The target was an HD-GYP domain-containing protein from Clostridium: MDLDKIPGKIAVPIDKLEPGMVVAEEIKLHDKVFIASDVKLTEKLIEKLKKLLEDFCIEGEVTIFNPERYKNIDTMLPAHNKSKNVNVRSNQNVLGVEMYFQAYTRVLGELFTNINYKADDIIKEIKKLSMDIQTDLHYPAPVVKNIVLYGSGGDYLYRHSVNVSVLSFMIGKWLGLSGSELELLTYSAILHDFGKTKLDCSTLNKSTKLSPAEFKHIMLHPILGYEFMKKIPSVPEDVLQGILMHHERLDGSGYPLKLKEERIHNFGKIIAIADVFEAINSNRIYKKRRSPFEALETIKSESLGKLDYNFCKIFIENISSFYVGEKVLLNTKKVGTILKIDYNNLTCPLISVGSEFINLAETKDVHVKKLIL

The starting design was a 67-residue minibinder: MTKKEAKERYKILKKAYQEGEDGEVINEMLDEDPNYLDFLVTFIGVTEGLKDEKKFEEKLEEYLKKK

The site spanned target helices and a neighboring loop. (Below, all residues numbered above 200 belong to the target, and the rest to the binder.) Leu220, Ile223, Tyr226, Leu244 and Leu257 offered a largely hydrophobic surface, accompanied by the charged Lys216, Glu227, Lys230, Lys258, Lys260 and Arg263. The binder met it mainly with helix 2, helix 3 and the loop that followed. All structures and mutational effects described here were calculated, and none was measured in the laboratory. Each mutant was built from and compared with the working design, the best sequence up to that point.

The first mutant was D22N+L40F. Asp22, in helix 2, formed a salt bridge with Lys258, while Leu40, in helix 3, only grazed Leu257. The pair was predicted to impair binding severely. Asn22 made faint contacts with Pro256, Leu257 and Lys258, Phe40 still only grazed Leu257, and Tyr17 lost its hydrogen bond to Lys216. An amide resembles a carboxylate in size but lacks its charge, so the missing salt bridge probably contributed.

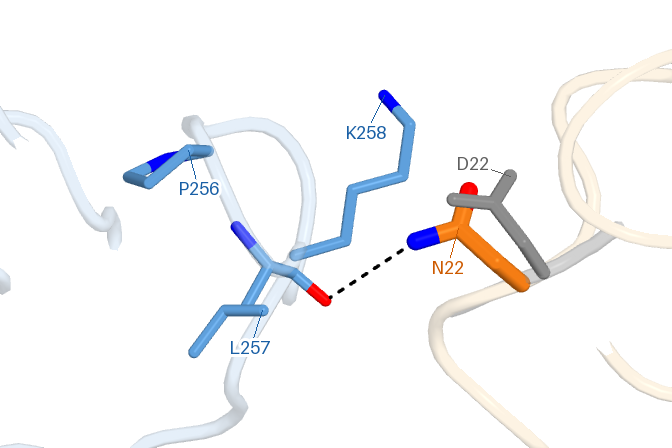
D22N beside target Pro256, Leu257 and Lys258, with the old side chain in gray, the new one in orange and target residues in blue. Dashes in these pictures mark polar contacts in a single prediction; the description keeps to bonds found in a majority of the models.

D22N+K59R combined the same mutation opposite Lys258 with one at Lys59, a helix 4 residue without stable target contact. Predicted affinity was lower. Arg59 formed a salt bridge with Glu227, but Asn22 hardly reached Lys258. The new ion pair apparently did not make up for the old one.

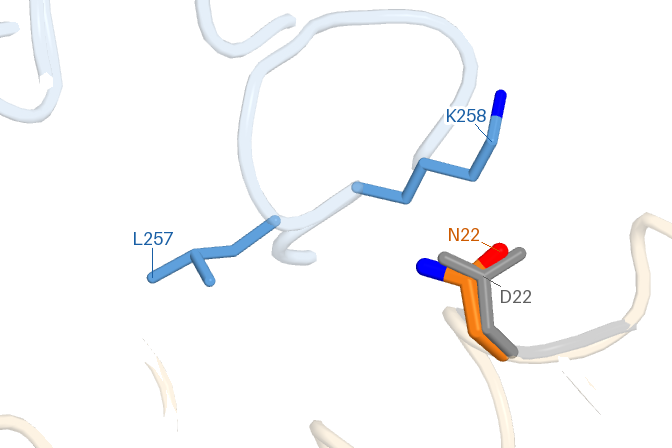
D22N with target Leu257 and Lys258.

E24Y+L37V replaced Glu24, which paired with Lys260, and Leu37, which rested on Leu244 from helix 3. The calculation strongly disfavored it. Tyr24 found no lasting partner, Val37 merely brushed Tyr226, Leu244 and Leu257, and Asn27 no longer lay against Lys260. Either the lost charge or valine's shorter reach could have been responsible.

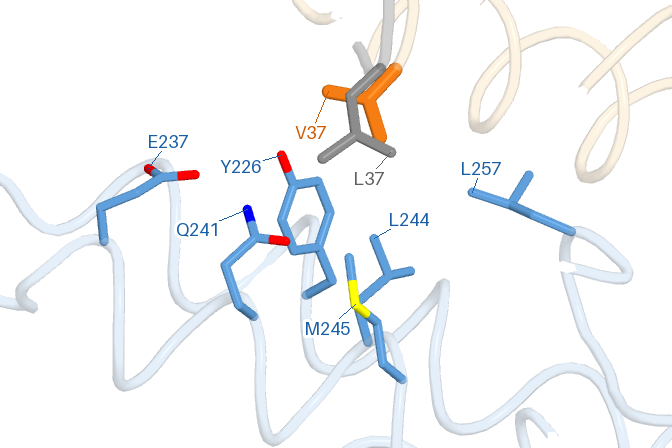
L37V among target Tyr226, Gln241, Leu244, Met245 and Leu257.

E21K+L40F reversed the charge of Glu21, which had no persistent contact, and enlarged Leu40 at the edge of Leu257. It was predicted to impair binding. Lys21 stayed free of the target, Phe40 remained marginal, and Leu37 gained contact with Met245. These contacts did not explain the decline.

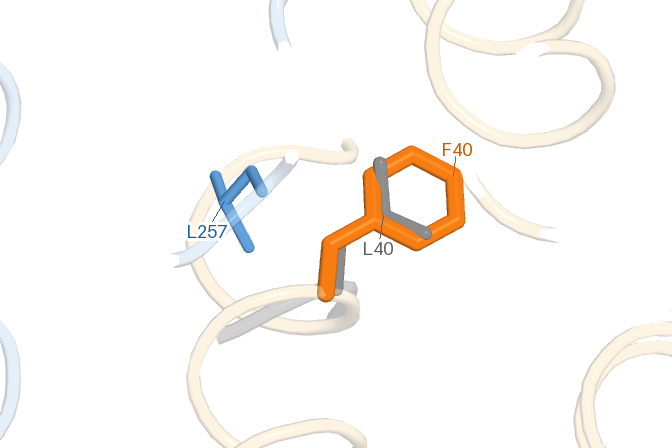
L40F next to target Leu257.

V41I+E48D made two conservative substitutions. Val41 sat against Ile223, Tyr226, Glu227 and Leu244, while Glu48, in the loop, touched Leu220 and formed a salt bridge with Lys216. Predicted affinity was much lower. The binder could not be placed reliably, so no new contacts could be assigned. Isoleucine may have crowded a snug position, or aspartate may have been too short.

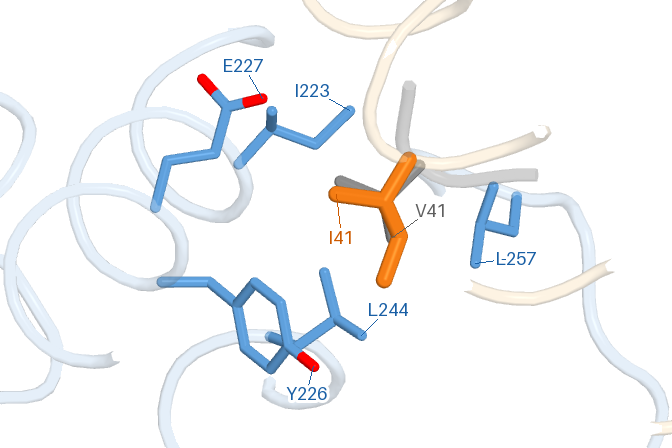
V41I with target Ile223, Tyr226, Glu227, Leu244 and Leu257.

L37Y+D38S altered neighbors in helix 3: Leu37, on Leu244, and Asp38, which hydrogen-bonded to Tyr226 and paired with Lys230. This mutant was heavily disfavored by the calculation. Tyr37 formed a hydrogen bond with Gln241 and lay against Leu244, Met245 and Leu257, but Ser38 had no stable contact. Asn27 also let go of Lys260, and Tyr17 of Lys216. The lost polar interactions seemingly outweighed anything the ring added.

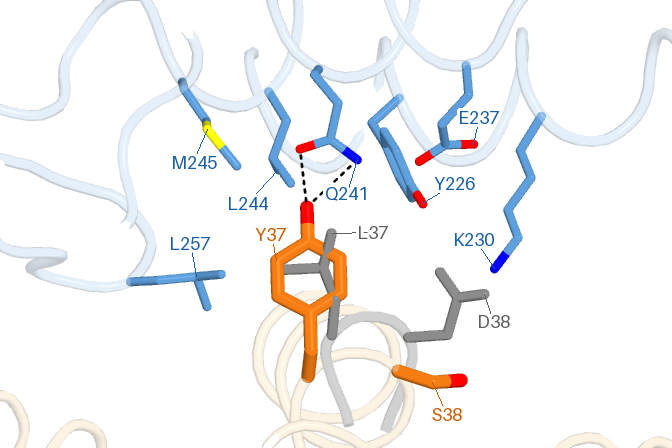
L37Y+D38S with target Tyr226, Lys230, Gln241, Leu244, Met245 and Leu257.

I44V+E48D shortened two loop residues, Ile44 against Ile223 and Leu257, and Glu48 against Lys216 and Leu220. The calculation disfavored the pair. Val44 kept both partners, whereas Asp48 lost its hold and the hydrogen bond from Tyr17 to Lys216 disappeared. This suggested that retaining a charge was not enough if it could no longer reach its partner.

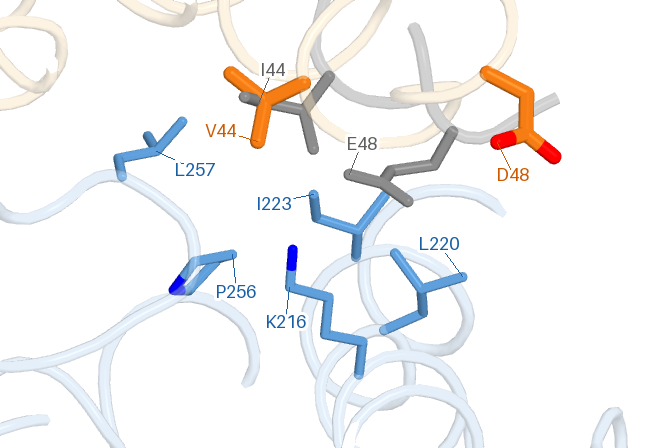
I44V+E48D near target Lys216, Leu220, Ile223, Pro256 and Leu257.

Y36L+K51L introduced leucines in place of Tyr36, which had no stable contact, and Lys51, a loop residue that formed a salt bridge with Glu227. It was predicted to improve binding and replaced the starting sequence as the working design. Leu36 stayed off the target, Leu51 leaned on Glu227, and Leu37 extended its contacts to Gln241 and Met245. Against this, Tyr17 lost its hydrogen bond, and Asp38 lost its salt bridge and lay near the like-charged Glu227. Better seating of Leu37 may have outweighed these costs, although neither mutation could be credited alone.

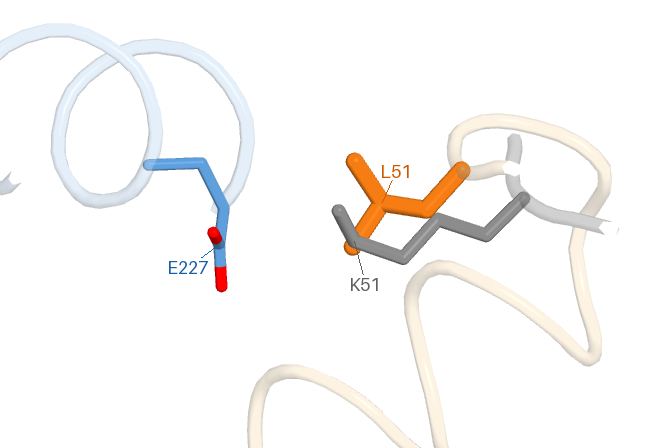
K51L beside target Glu227.

I44N+K67Q placed amides at Ile44, which touched Ile223 and Leu257, and at the terminal Lys67, which had no lasting contact. Predicted affinity was higher, and both mutations joined Y36L+K51L in the working design. Asn44 retained only Ile223, but Thr47 now settled on Leu220 and Ile223, and Asp38 was no longer close to Glu227. Glu48 gave up its salt bridge and its contact with Leu220. A rearranged loop and reduced repulsion were plausible causes, though the two mutations were not tested separately.

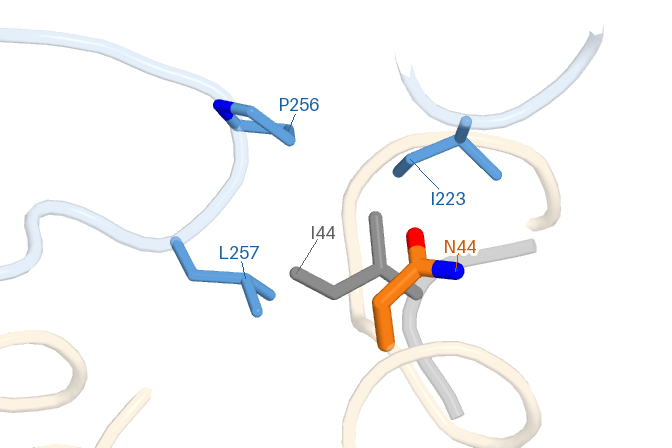
I44N with target Ile223, Pro256 and Leu257.

L40F+K59R changed Leu40, in glancing contact with Leu257, and Lys59, still without a steady partner. It was predicted to impair binding greatly. Phe40 now pressed on Leu257, and Arg59 paired with Glu227 while lying against the positive Lys230. Asn44 gained a hydrogen bond to the Pro256 backbone, and Glu48 and Leu50 met Leu220, but Thr47 left Leu220 and Ile223. Charge repulsion and the displacement of Thr47 may have cost more than the new contacts returned.

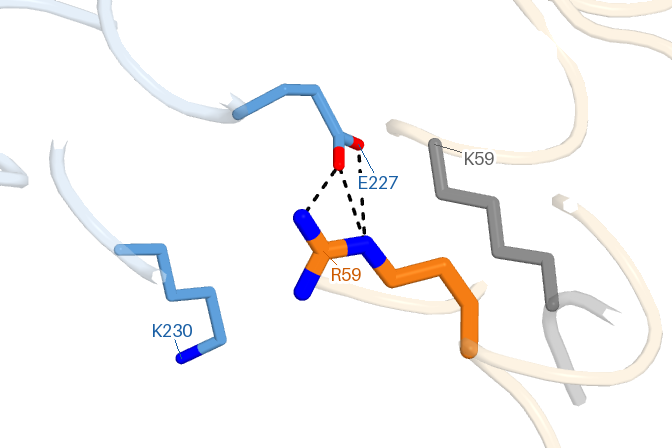
K59R with target Glu227 and Lys230, the old binder superimposed on the new pose.

D22N+F56Y neutralized Asp22, the partner of Lys258, and added a hydroxyl to Phe56, which made no stable contact from helix 4. The calculation disfavored this mutant. Tyr56 remained off the interface, and Asn22 only skimmed Lys258. With no other contact changes, the missing salt bridge was the simplest explanation.

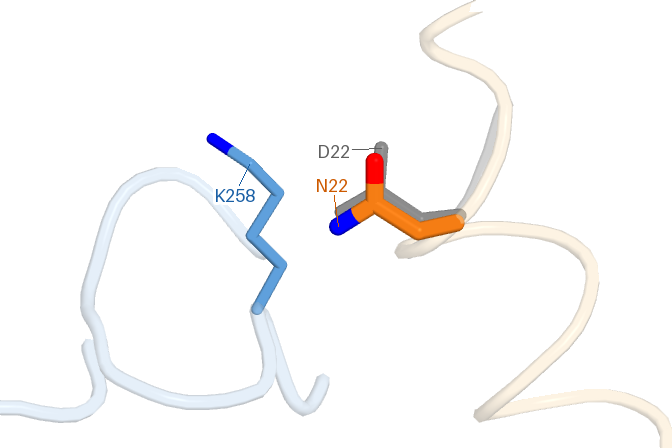
D22N opposite target Lys258.

K54S+K59R replaced two helix 4 lysines, neither steadily engaged with the target. Predicted affinity was far lower. Ser54 made no lasting contact, and Arg59 again lay by both Glu227 and Lys230. Asn44 reached Leu257, and Glu48 and Leu50 reached Leu220, but Val41 lost Glu227 and Thr47 lost both partners. The resemblance to L40F+K59R suggested that Arg59 drew the interface into a poorer arrangement.

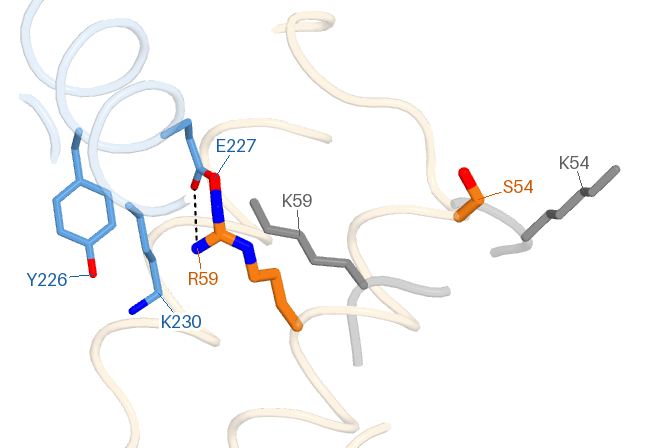
K54S+K59R with target Tyr226, Glu227 and Lys230, the old binder superimposed on the new pose.

D22N+G45P removed the charge facing Lys258 and put proline at Gly45, a loop residue without stable contact. The combination was strongly disfavored by the calculation. Asn22 only brushed Leu257 and Lys258, and Pro45 found no partner. Val46 gained Leu220, but Asn27 no longer nestled against Leu259 and Lys260. Proline restricts the backbone and may have added strain to the loss of the salt bridge.

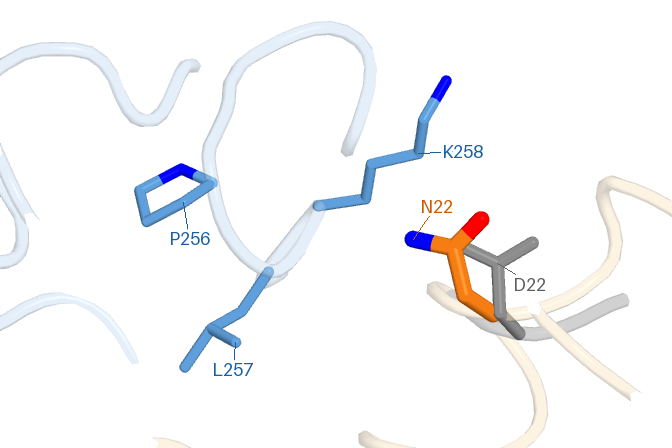
D22N alongside target Pro256, Leu257 and Lys258.

I26L+V46Y altered Ile26, which rested on Leu257 from helix 2, and Val46, in light contact with Leu220, Ile223 and Pro256. It was predicted to impair binding markedly. Leu26 kept Leu257, but Tyr46 had no stable contact, the binder shifted, and Thr47 lost Leu220. The bulky ring may not have fitted the loop's previous position.

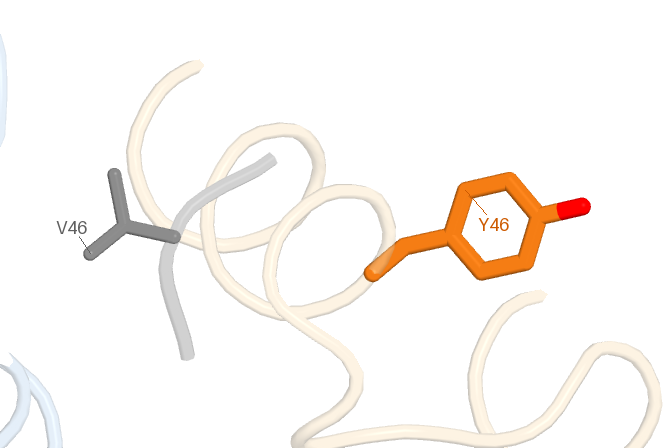
V46Y with the old binder superimposed on the new pose and no target residue near enough to draw.

D31E+L37W lengthened Asp31, which formed a salt bridge with Arg263, and enlarged Leu37, seated on Gln241, Leu244 and Met245. Predicted affinity was sharply lower. Glu31 scarcely met Arg263. Trp37 hydrogen-bonded to Tyr226 and spread over Leu244, Met245, Leu257 and Leu259, and Asn44 and Val46 gained contacts, but Asn27 lost its grip on Leu259 and Lys260. As with tyrosine, a large ring at position 37 may have pushed helix 2 away from the target loop.

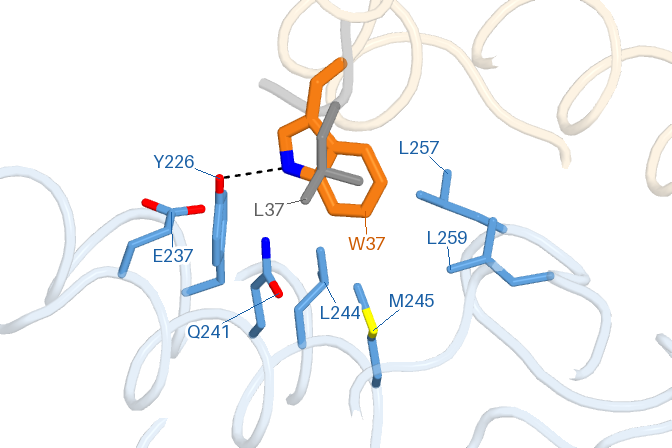
L37W among target Tyr226, Gln241, Leu244, Met245, Leu257 and Leu259.

L37I+N44L changed Leu37, on Gln241, Leu244 and Met245, and Asn44, on Ile223. The calculation disfavored it by a wide margin. Ile37 touched its neighbors only lightly. Leu44 covered Ile223, Pro256 and Leu257, and Glu48 regained its salt bridge, yet Thr47 lost both partners and Asn27 lost Leu259. Asp31 and Asp38 also approached the like-charged Glu262 and Glu227, respectively. Branching near the backbone probably suited position 37 poorly, as with valine, and Leu44 may have unsettled the loop.

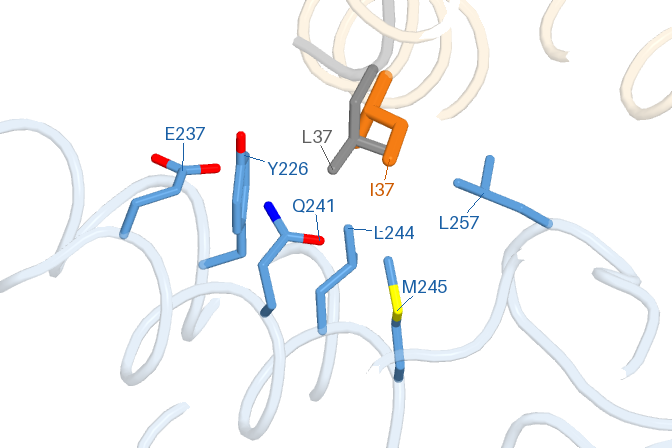
L37I among target Tyr226, Gln241, Leu244, Met245 and Leu257.

The best design overall carried Y36L+I44N+K51L+K67Q, with a confidently modelled interface and a much higher predicted affinity than the start: MTKKEAKERYKILKKAYQEGEDGEVINEMLDEDPNLLDFLVTFNGVTEGLLDEKKFEEKLEEYLKKQ

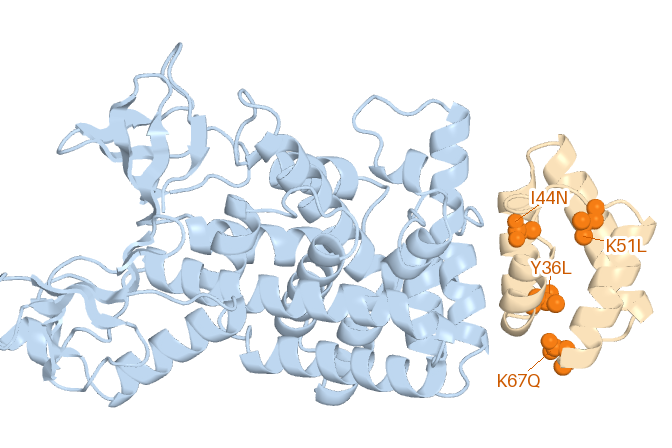
The final complex, with the target in pale blue, the binder in pale orange and the side chains that differ from the start as orange spheres.

Along helix 2, the predictions favored acidic side chains at positions 22 and 31, with aspartates facing Lys258 and Arg263. Between them, Asn27 hydrogen-bonded to the backbone of Lys258 and Lys260, Ile26 covered Leu257, and Leu30 lay along Arg263. In helix 3 they favored aliphatic residues of moderate size, Leu37 against Gln241, Leu244 and Met245 and Val41 against Tyr226, Glu227 and Leu244, with Asp38 beside Lys230. The preferred loop placed the small polar Asn44 on Ile223 and Thr47 on Leu220 and Ile223.

The calculations disfavored every mutant that neutralized Asp22, put an aromatic or beta-branched residue at position 37, or carried Phe40, Asp48 or Arg59, as well as those with Pro45 or Tyr46 in the loop. Because mutations always came in pairs, these individual preferences remained inferences. In general, the predictions favored keeping Asp22, Asn27, Leu37 and Thr47 seated together over adding contacts at their expense.